Side-chain changes in a minibinder against adenosylcobinamide kinase

The target is adenosylcobinamide kinase, with the sequence: MRRIILITGGARSGKSTYAEKLALSLSPNPVYLATARIWDEEFRKRVIHHQERRGPEWTNIEEDKELSRHSLSGRTVLIDCITLWCTNFFFDLDADTDRSLAAAKAEFDRFTAQDATFIFVTNEIGMGGTSENEIQRKFTDMQGWMNQYVASRADEVILMVSGIATKIKCE

The starting binder is: MDKELFKSIEESFEEAKKSEEKNFSKFFKKINYLVNILENFDDEFTEEEEELYKKIKEHKKKVMKKSQ

The predicted pose of the binder on its target:
């Protein structure tokens, strides 16, 4: 049965730890799907090495845009994260908010059509962005709209505040 | 945090600053990624790690206040 869970919260809210524990509670062999597009190969290797300390229970996948190319039916998948995933669309499409949002929505729909448990992590960003920086403002808009789209499709939305999880949407 | 990862974040921040005026989209992607790593690190920061985080956040704020 398909299930979509969105975890949101501020900086150092415990989002990552909570998401990892949730995935392990649902599957003995969850999938960690990293959406970051890391520009430097040496830096990427250090980040991957750090991620692997998570343990052998995890299958690790790097995928910066086309989530649906991965066949994940029957799995529990932790997608880390929507924010960085949106960044990839945004700059590939020349910072066009509408085109980027449409592309991300379409890919989200294709990806989540699979019969899997999806745990999406997103960051609270851009409330502190400046009105004078157009690129920051446009990205904040895209991220906000995409978070709303994911939340509208989610079966659960969990807000993390200071390490405490609160279900703000349950079904 | 792993000392080698910490050093790599420091070096990546200095690299990102070089893109700031030449290629703002490159700077934007790099700086936001570095902030994301640091903000999702659940372990308690050492004094050095906290200082780096504050430096990166303040620099981002300064640059993002400029008109583009």
């Amino acid at each position: 049965m398909r299930r979509i869970i969105l975890i949101t919260g501020g900086a150092r809210s415990g989002k990552s730890t909570y998401a990892e524990k949730l995935a392990l509670s649902l599957s003995p062999n969850p999938v960690y799907l990293a959406t970051a597009r890391i520009w430097d190969e040496e830096f990427r290797k250090r980040v991957i090495h750090h991620q692997e300390r998570r343990g052998p229970e995890w299958t690790n996948i790097e995928e910066d845009k086309e989530l649906s190319r991965h066949s994940l039916s029957g799995r529990t998948v932790l997608i880390d994260c929507i924010t960085l995933w949106c960044t990839n669309f945004f700059f590939d499409l020349d910072a066009d908010t509408d085109r980027s949002l449409a592309a991300a929505k379409a890919e989200f729909d294709r990806f989540t059509a699979q019969d899997a448990t999806f745990i999406f992590v997103t960051n609270e960003i851009g409330m502190g962005g400046t009105s004078e920086n157009e690129i920051q403002r446009k990205f904040t808009d895209m991220q906000g709209w995409m978070n709303q789209y994911v939340a509208s499709r989610a079966d659960e939305v969990i807000l993390m505040v200071s390490g405490i999880a609160t279900k703000i949407k349950c079904e | 945090m792993d000392k080698e990862l910490f050093k790599s974040i420091e070096e990546s921040f200095e690299e990102a600053k070089k893109s700031e005026e030449k290629n703002f989209s490159k700077f934007f992607k790099k700086i936001n990624y570095l902030v994301n790593i640091l903000e999702n690190f659940d372990d308690e920061f050492t004094e050095e790690e906290e200082e780096l985080y504050k430096k990166i956040k303040e620099h981002k704020k300064k640059v993002m206040k400029k008109s583009q």

All structures and changes in binding described here are computational predictions, not laboratory measurements.

The first candidate is I9L/K29I/N36L. Binder I9 rests on target F43, K29 on target T87 and F91, and N36 on target L84, with a hydrogen bond to target N123. The mutant looks like a step backward in predicted binding. Leucine 9 shifts to target R46, isoleucine 29 keeps its partners, and leucine 36 loses the hydrogen bond, which may leave a polar site unsatisfied.

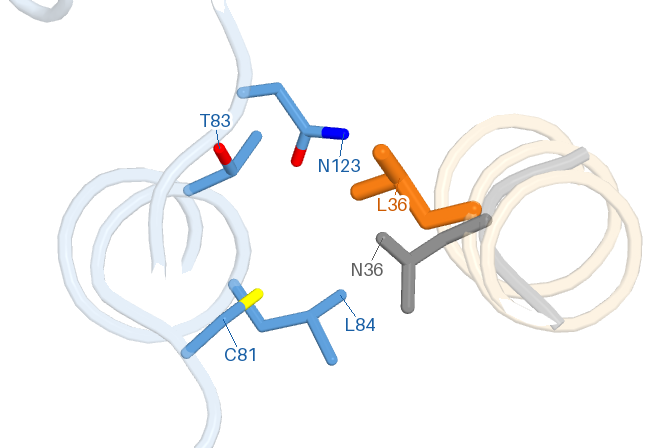
N36L beside target T83, L84 and N123, with the old side chain gray, the new one orange and target residues blue. Only one of the repeated predictions is pictured each time, with dashes for its possible hydrogen bonds; the text follows the consensus of the predictions, so the two can differ.

In L34V/E39H/N40Y/D43E, the original residues respectively touch target W39 and F43, bond to the target R12 backbone, bond to target K15 and graze target R53. These edits are expected to lower affinity greatly. No reliable pose emerges, so crowding by the tyrosine is only a conjecture.

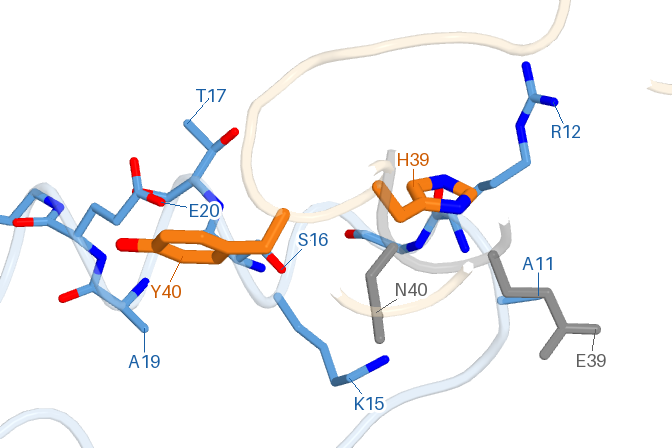
N40Y and E39H, laid onto the earlier pose, near target A11, R12 and K15.

S8A/N32M/Y33L/D42P replaces hydrogen bond partners of target R46 (S8) and T17 (D42), an unengaged N32, and Y33, which lies among target A36, I38, W39, F43 and L84. Predicted binding moves upward, and all four edits are carried forward. Alanine lies against target F43 and R46, methionine reaches target F139, leucine retains target I38 and F43, and proline makes little contact. Better nonpolar packing plausibly outweighs the lost bonds, although no edit is isolated.

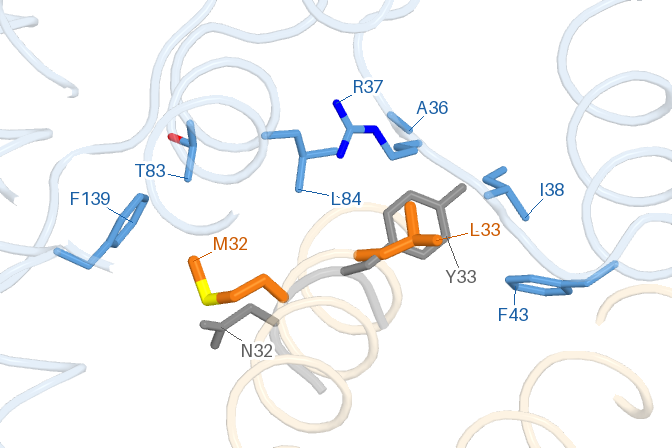
Y33L and N32M with target I38, F43 and F139.

A8M/S25W/K30V/S67K alters that alanine, S25 on target F91, and K30 and S67, which skim target W39 and E132. Relative to the best design so far, the modelled association is much weaker. The binder cannot be placed with confidence; perhaps positions 8 and 25 lack room for large side chains.

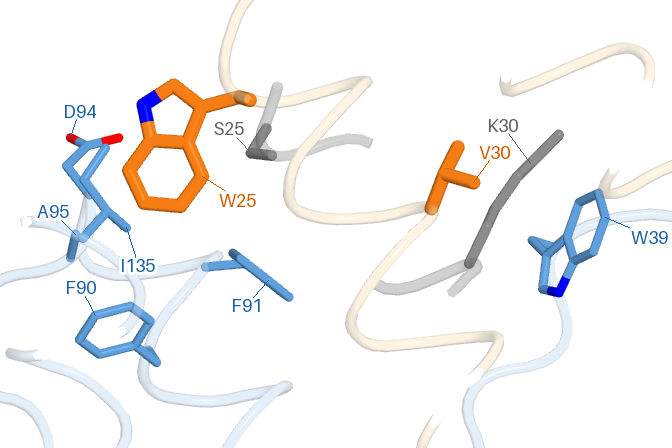
S25W and K30V near target W39 and F91.

N36W/Y53Q/Q68A changes residues resting on target L84, R12 and N133, respectively. Set against the best design so far, this variant is predicted to bind far more weakly. Without a dependable structure, the cause remains open, though tryptophan may be too large for its site.

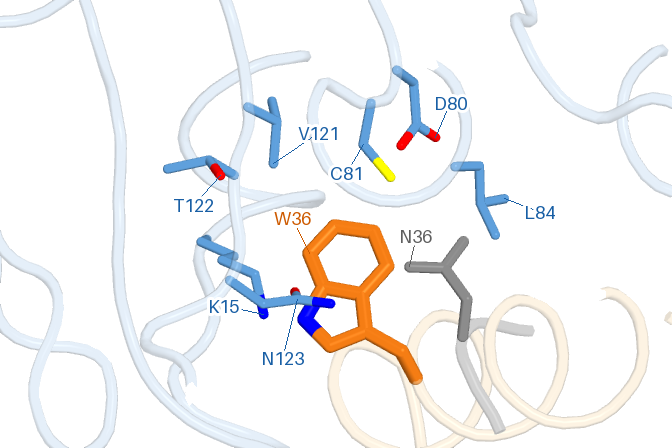
N36W, laid onto the earlier pose, among target D80, C81, L84 and N123.

In S25T/L34I/N36E/E39Q, the outgoing residues contact target F91, F43, L84 and A11, in that order. Computationally, this candidate binds comparably to the best design so far, and it is not retained. Threonine keeps target F91, isoleucine moves to target W39, and positions 36 and 39 both bond to target N123. Those bonds may merely repay the cost of removing water from polar groups.

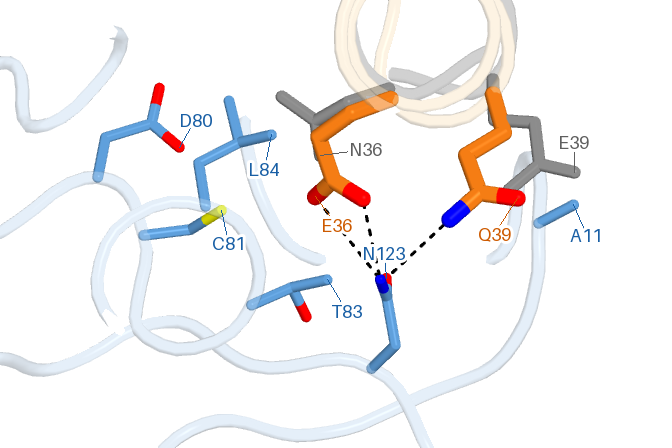
N36E and E39Q with target A11, L84 and N123.

L5Y/F41Y/S67L involves L5 against target R46 and H50, F41 against the same histidine, and S67 near target E132. The prediction amounts to a setback. Both tyrosines keep their partners, and position 5 adds target V47, but contacts elsewhere with target R12, S131 and N133 disappear. A local gain may have displaced the binder.

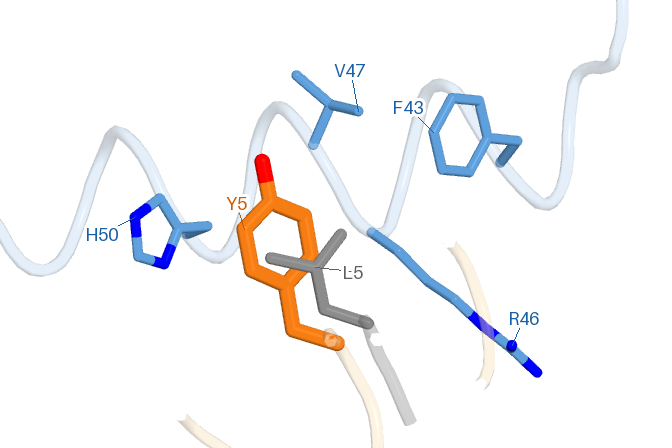
L5Y beside target R46, V47 and H50.

K29W/F41E/P42S replaces K29 on target W39 and F91, F41 on target H50, and the lightly engaged P42. The edits are expected to reduce affinity. Tryptophan adds target R37, serine has no stable partner, and glutamate forms a salt bridge with target R54 while approaching target D80. That repulsion, with lost bonds to target R12 and K15, may outweigh the additions.

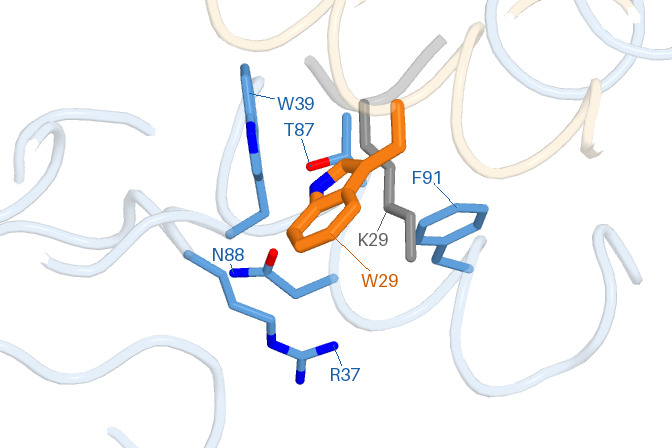
K29W with target R37, W39 and F91.

N36Y/E39V/K65S alters N36 on target L84, E39 on target A11 and R12, and K65, which brushes target T130 and E132. Predicted binding falls steeply. No trustworthy pose is available to explain this, although it echoes the earlier candidate with a large aromatic residue at position 36.

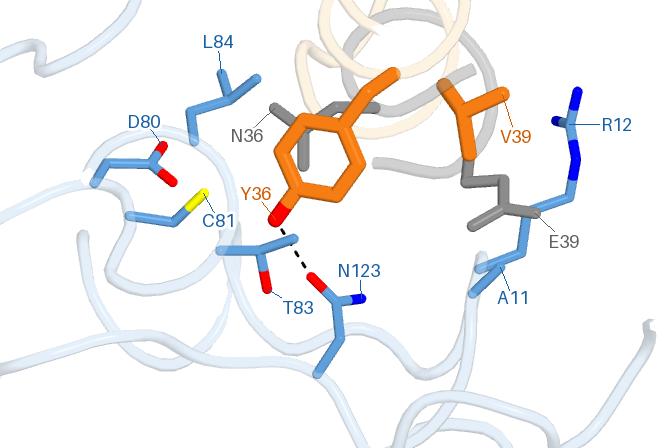
N36Y and E39V near target A11, R12 and L84.

I37V/E39Q/D43E/E50S changes I37, marginally touching target F43 and V47, E39 again, and the salt bridge partners of target R53 (D43) and R12 (E50). Compared with the best design so far, the computed association weakens. Valine and serine are unengaged, glutamine trades its backbone bond for one to target N123, and glutamate 43 makes a backbone bond with target R12. Losing the salt bridges probably contributes.

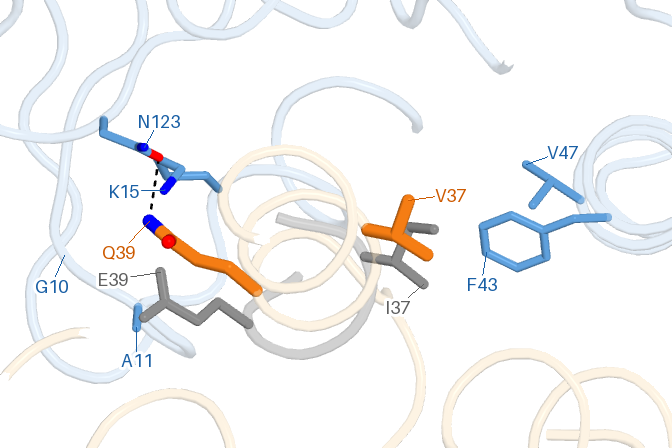
E39Q and I37V with target A11, F43, V47 and N123.

In L5K/K29T/K30R/L33V, L5 initially meets target R46 and H50, both lysines lie by target W39, and L33 meets target I38 and F43. Of the two designs, the variant is predicted to bind more weakly. Arginine pairs with target D40 and valine keeps target F43, but lysine 5 moves to target Q51 and threonine loses target F91. Binder A8 and I9 also leave target F43, suggesting that the salt bridge cannot replace lost packing.

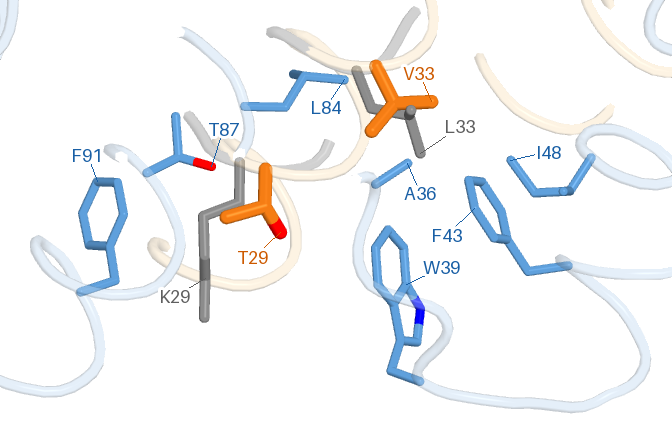
L33V and K29T among target A36, W39, F43 and L84.

A8E/S25T/N36E revisits A8 on target F43 and R46, S25 on target F91, and N36 on target L84. In the computation, it compares unfavorably with the best design so far. Glutamate 36 again bonds to target N123, while glutamate 8 sits near target D40. Because S25T and N36E appeared in a neutral candidate, repulsion at position 8 is a reasonable but unproven suspect.

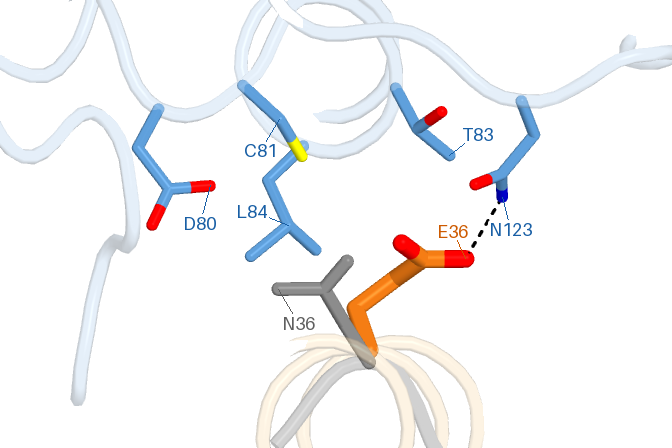
N36E beside target T83, L84 and N123.

I9T/F24Y/M32V edits I9 on target F43, F24 on target N133 and I135, and M32 on target F139. The modelled result looks like a large step backward. Tyrosine keeps its neighbors, but threonine scarcely reaches target F43 and valine meets target T87 instead of F139. The shorter side chains may bury less nonpolar surface.

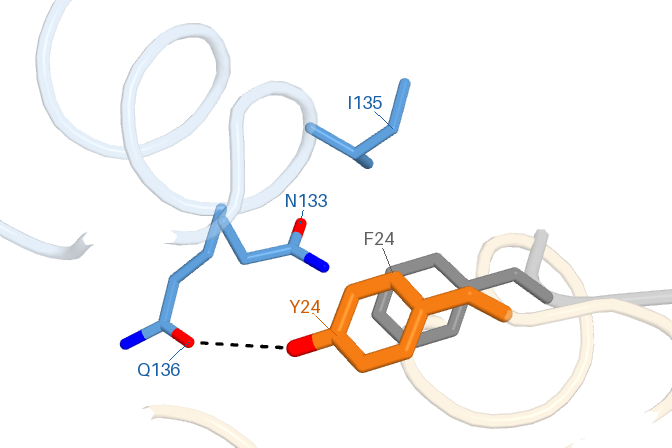
F24Y with target N133, I135 and Q136.

A8V/F24A/N40F/Q68M changes A8 on target F43 and R46, F24 and Q68 by target N133, and N40, bonded to target K15. Affinity is expected to drop sharply. Valine keeps its contacts, alanine and methionine disengage, and phenylalanine meets target V121 and S16 without the K15 bond. Lost packing and lost polar pairing could both matter.

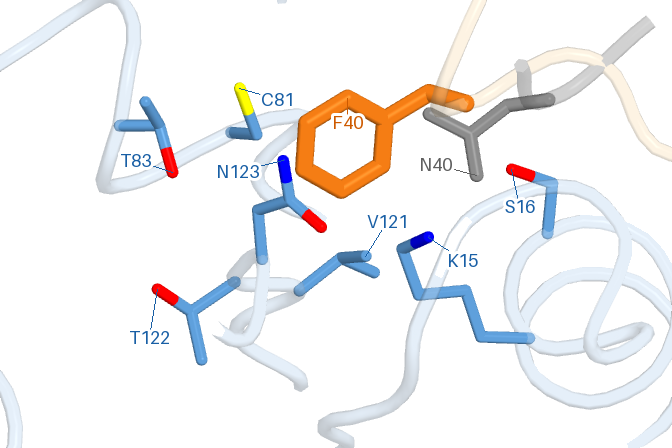
N40F near target K15, S16 and V121.

S12Q/K29Q/N36H replaces S12, which grazes target F43, K29 on target W39 and F91, and N36 on target L84. The predicted direction of binding is upward, and these edits are kept. Glutamine 12 bonds to target D40, glutamine 29 to target T87 and N88, and histidine to target D80. The likely advantage is that these side chains add hydrogen bonds while preserving the existing packing.

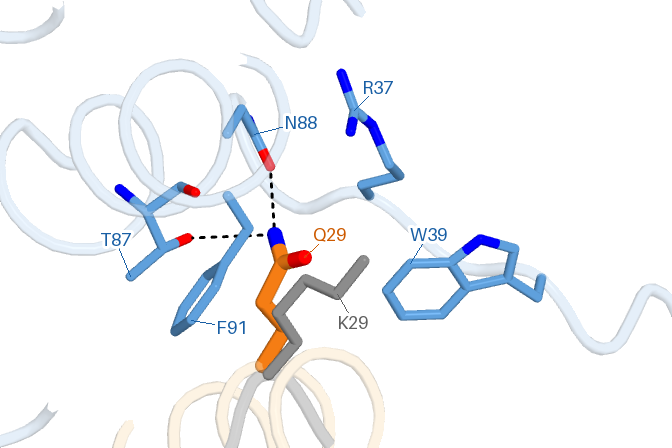
K29Q among target W39, T87, N88 and F91.

Q12N/S25A/S67A shortens Q12, bonded to target D40, S25 on target F91, and S67 near target E132. Relative to the best design so far, the predicted association is essentially unchanged, and the edits are set aside. The alanines keep the serines' contacts, while asparagine touches target F43 without the D40 bond, which therefore seems dispensable.

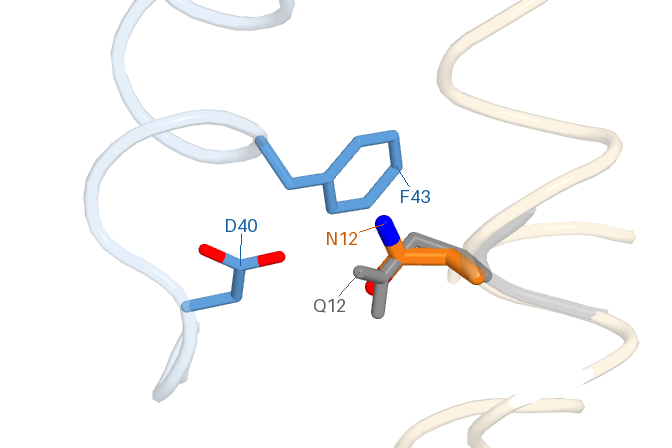
Q12N with target D40 and F43.

F41Y/F45L/M64L alters F41 on target H50, F45 at the fringe of target R12, and M64, which contacts target S131, N133 and Q136. Against the best design so far, the variant is predicted to bind more tightly, and it is adopted. Positions 41 and 45 keep their neighbors, leucine 64 retains target N133 and Q136, and binder K60 and S67 gain bonds to target Q136 and N133. The third helix may seat better, although the individual edits cannot be separated.

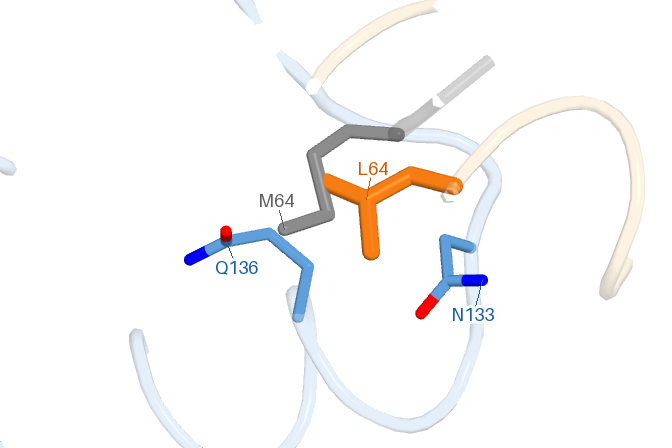
M64L beside target N133 and Q136.

The best design overall carries S8A/S12Q/K29Q/N32M/Y33L/N36H/F41Y/D42P/F45L/M64L. Its interface is confidently modelled, and it is predicted to bind far better than the starting design.

Its sequence is: MDKELFKAIEEQFEEAKKSEEKNFSKFFQKIMLLVHILENYPDELTEEEEELYKKIKEHKKKVLKKSQ

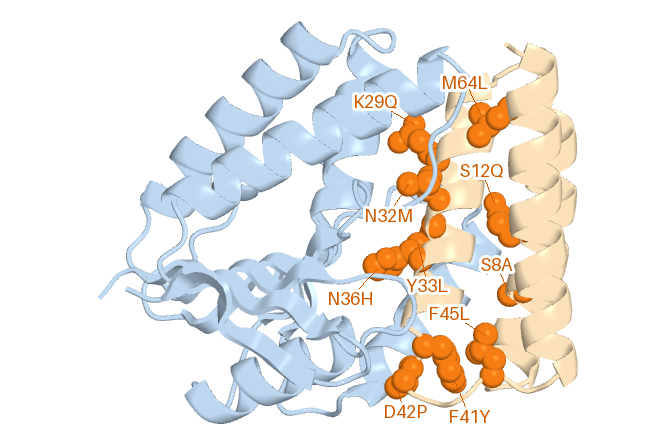
The final complex, with the target pale blue, the binder pale orange and side chains that differ from the start as orange spheres.

The predictions favor a binder whose second helix combines nonpolar packing with well-placed polar groups, although grouped edits make each assignment tentative. Binder F24 and F28 cover target I135, F91 and F139, M32 lies on target T87, and L33 and L34 cover target F43. On the first helix, leucine at 5 and a small alanine at 8 suit the surface around target R46. The favored polar residues are glutamine at 29 for target T87 and N88, histidine at 36 for target D80, and asparagine at 40 for target K15 and S16. Binder E39, E50 and Y53 hold target R12, an aromatic ring at 41 meets target H50, and K60, L64 and S67 engage target N133 and Q136.

The predictions disfavor candidates with tryptophan or tyrosine at binder position 36, aromatic residues at 40, larger or acidic residues at 8, shortened side chains at 24 or 32, or broken salt bridges. Added contacts alone do not raise predicted affinity; they seem most useful when the packing on target F43 and F91 and the polar contacts with target R12 and K15 survive.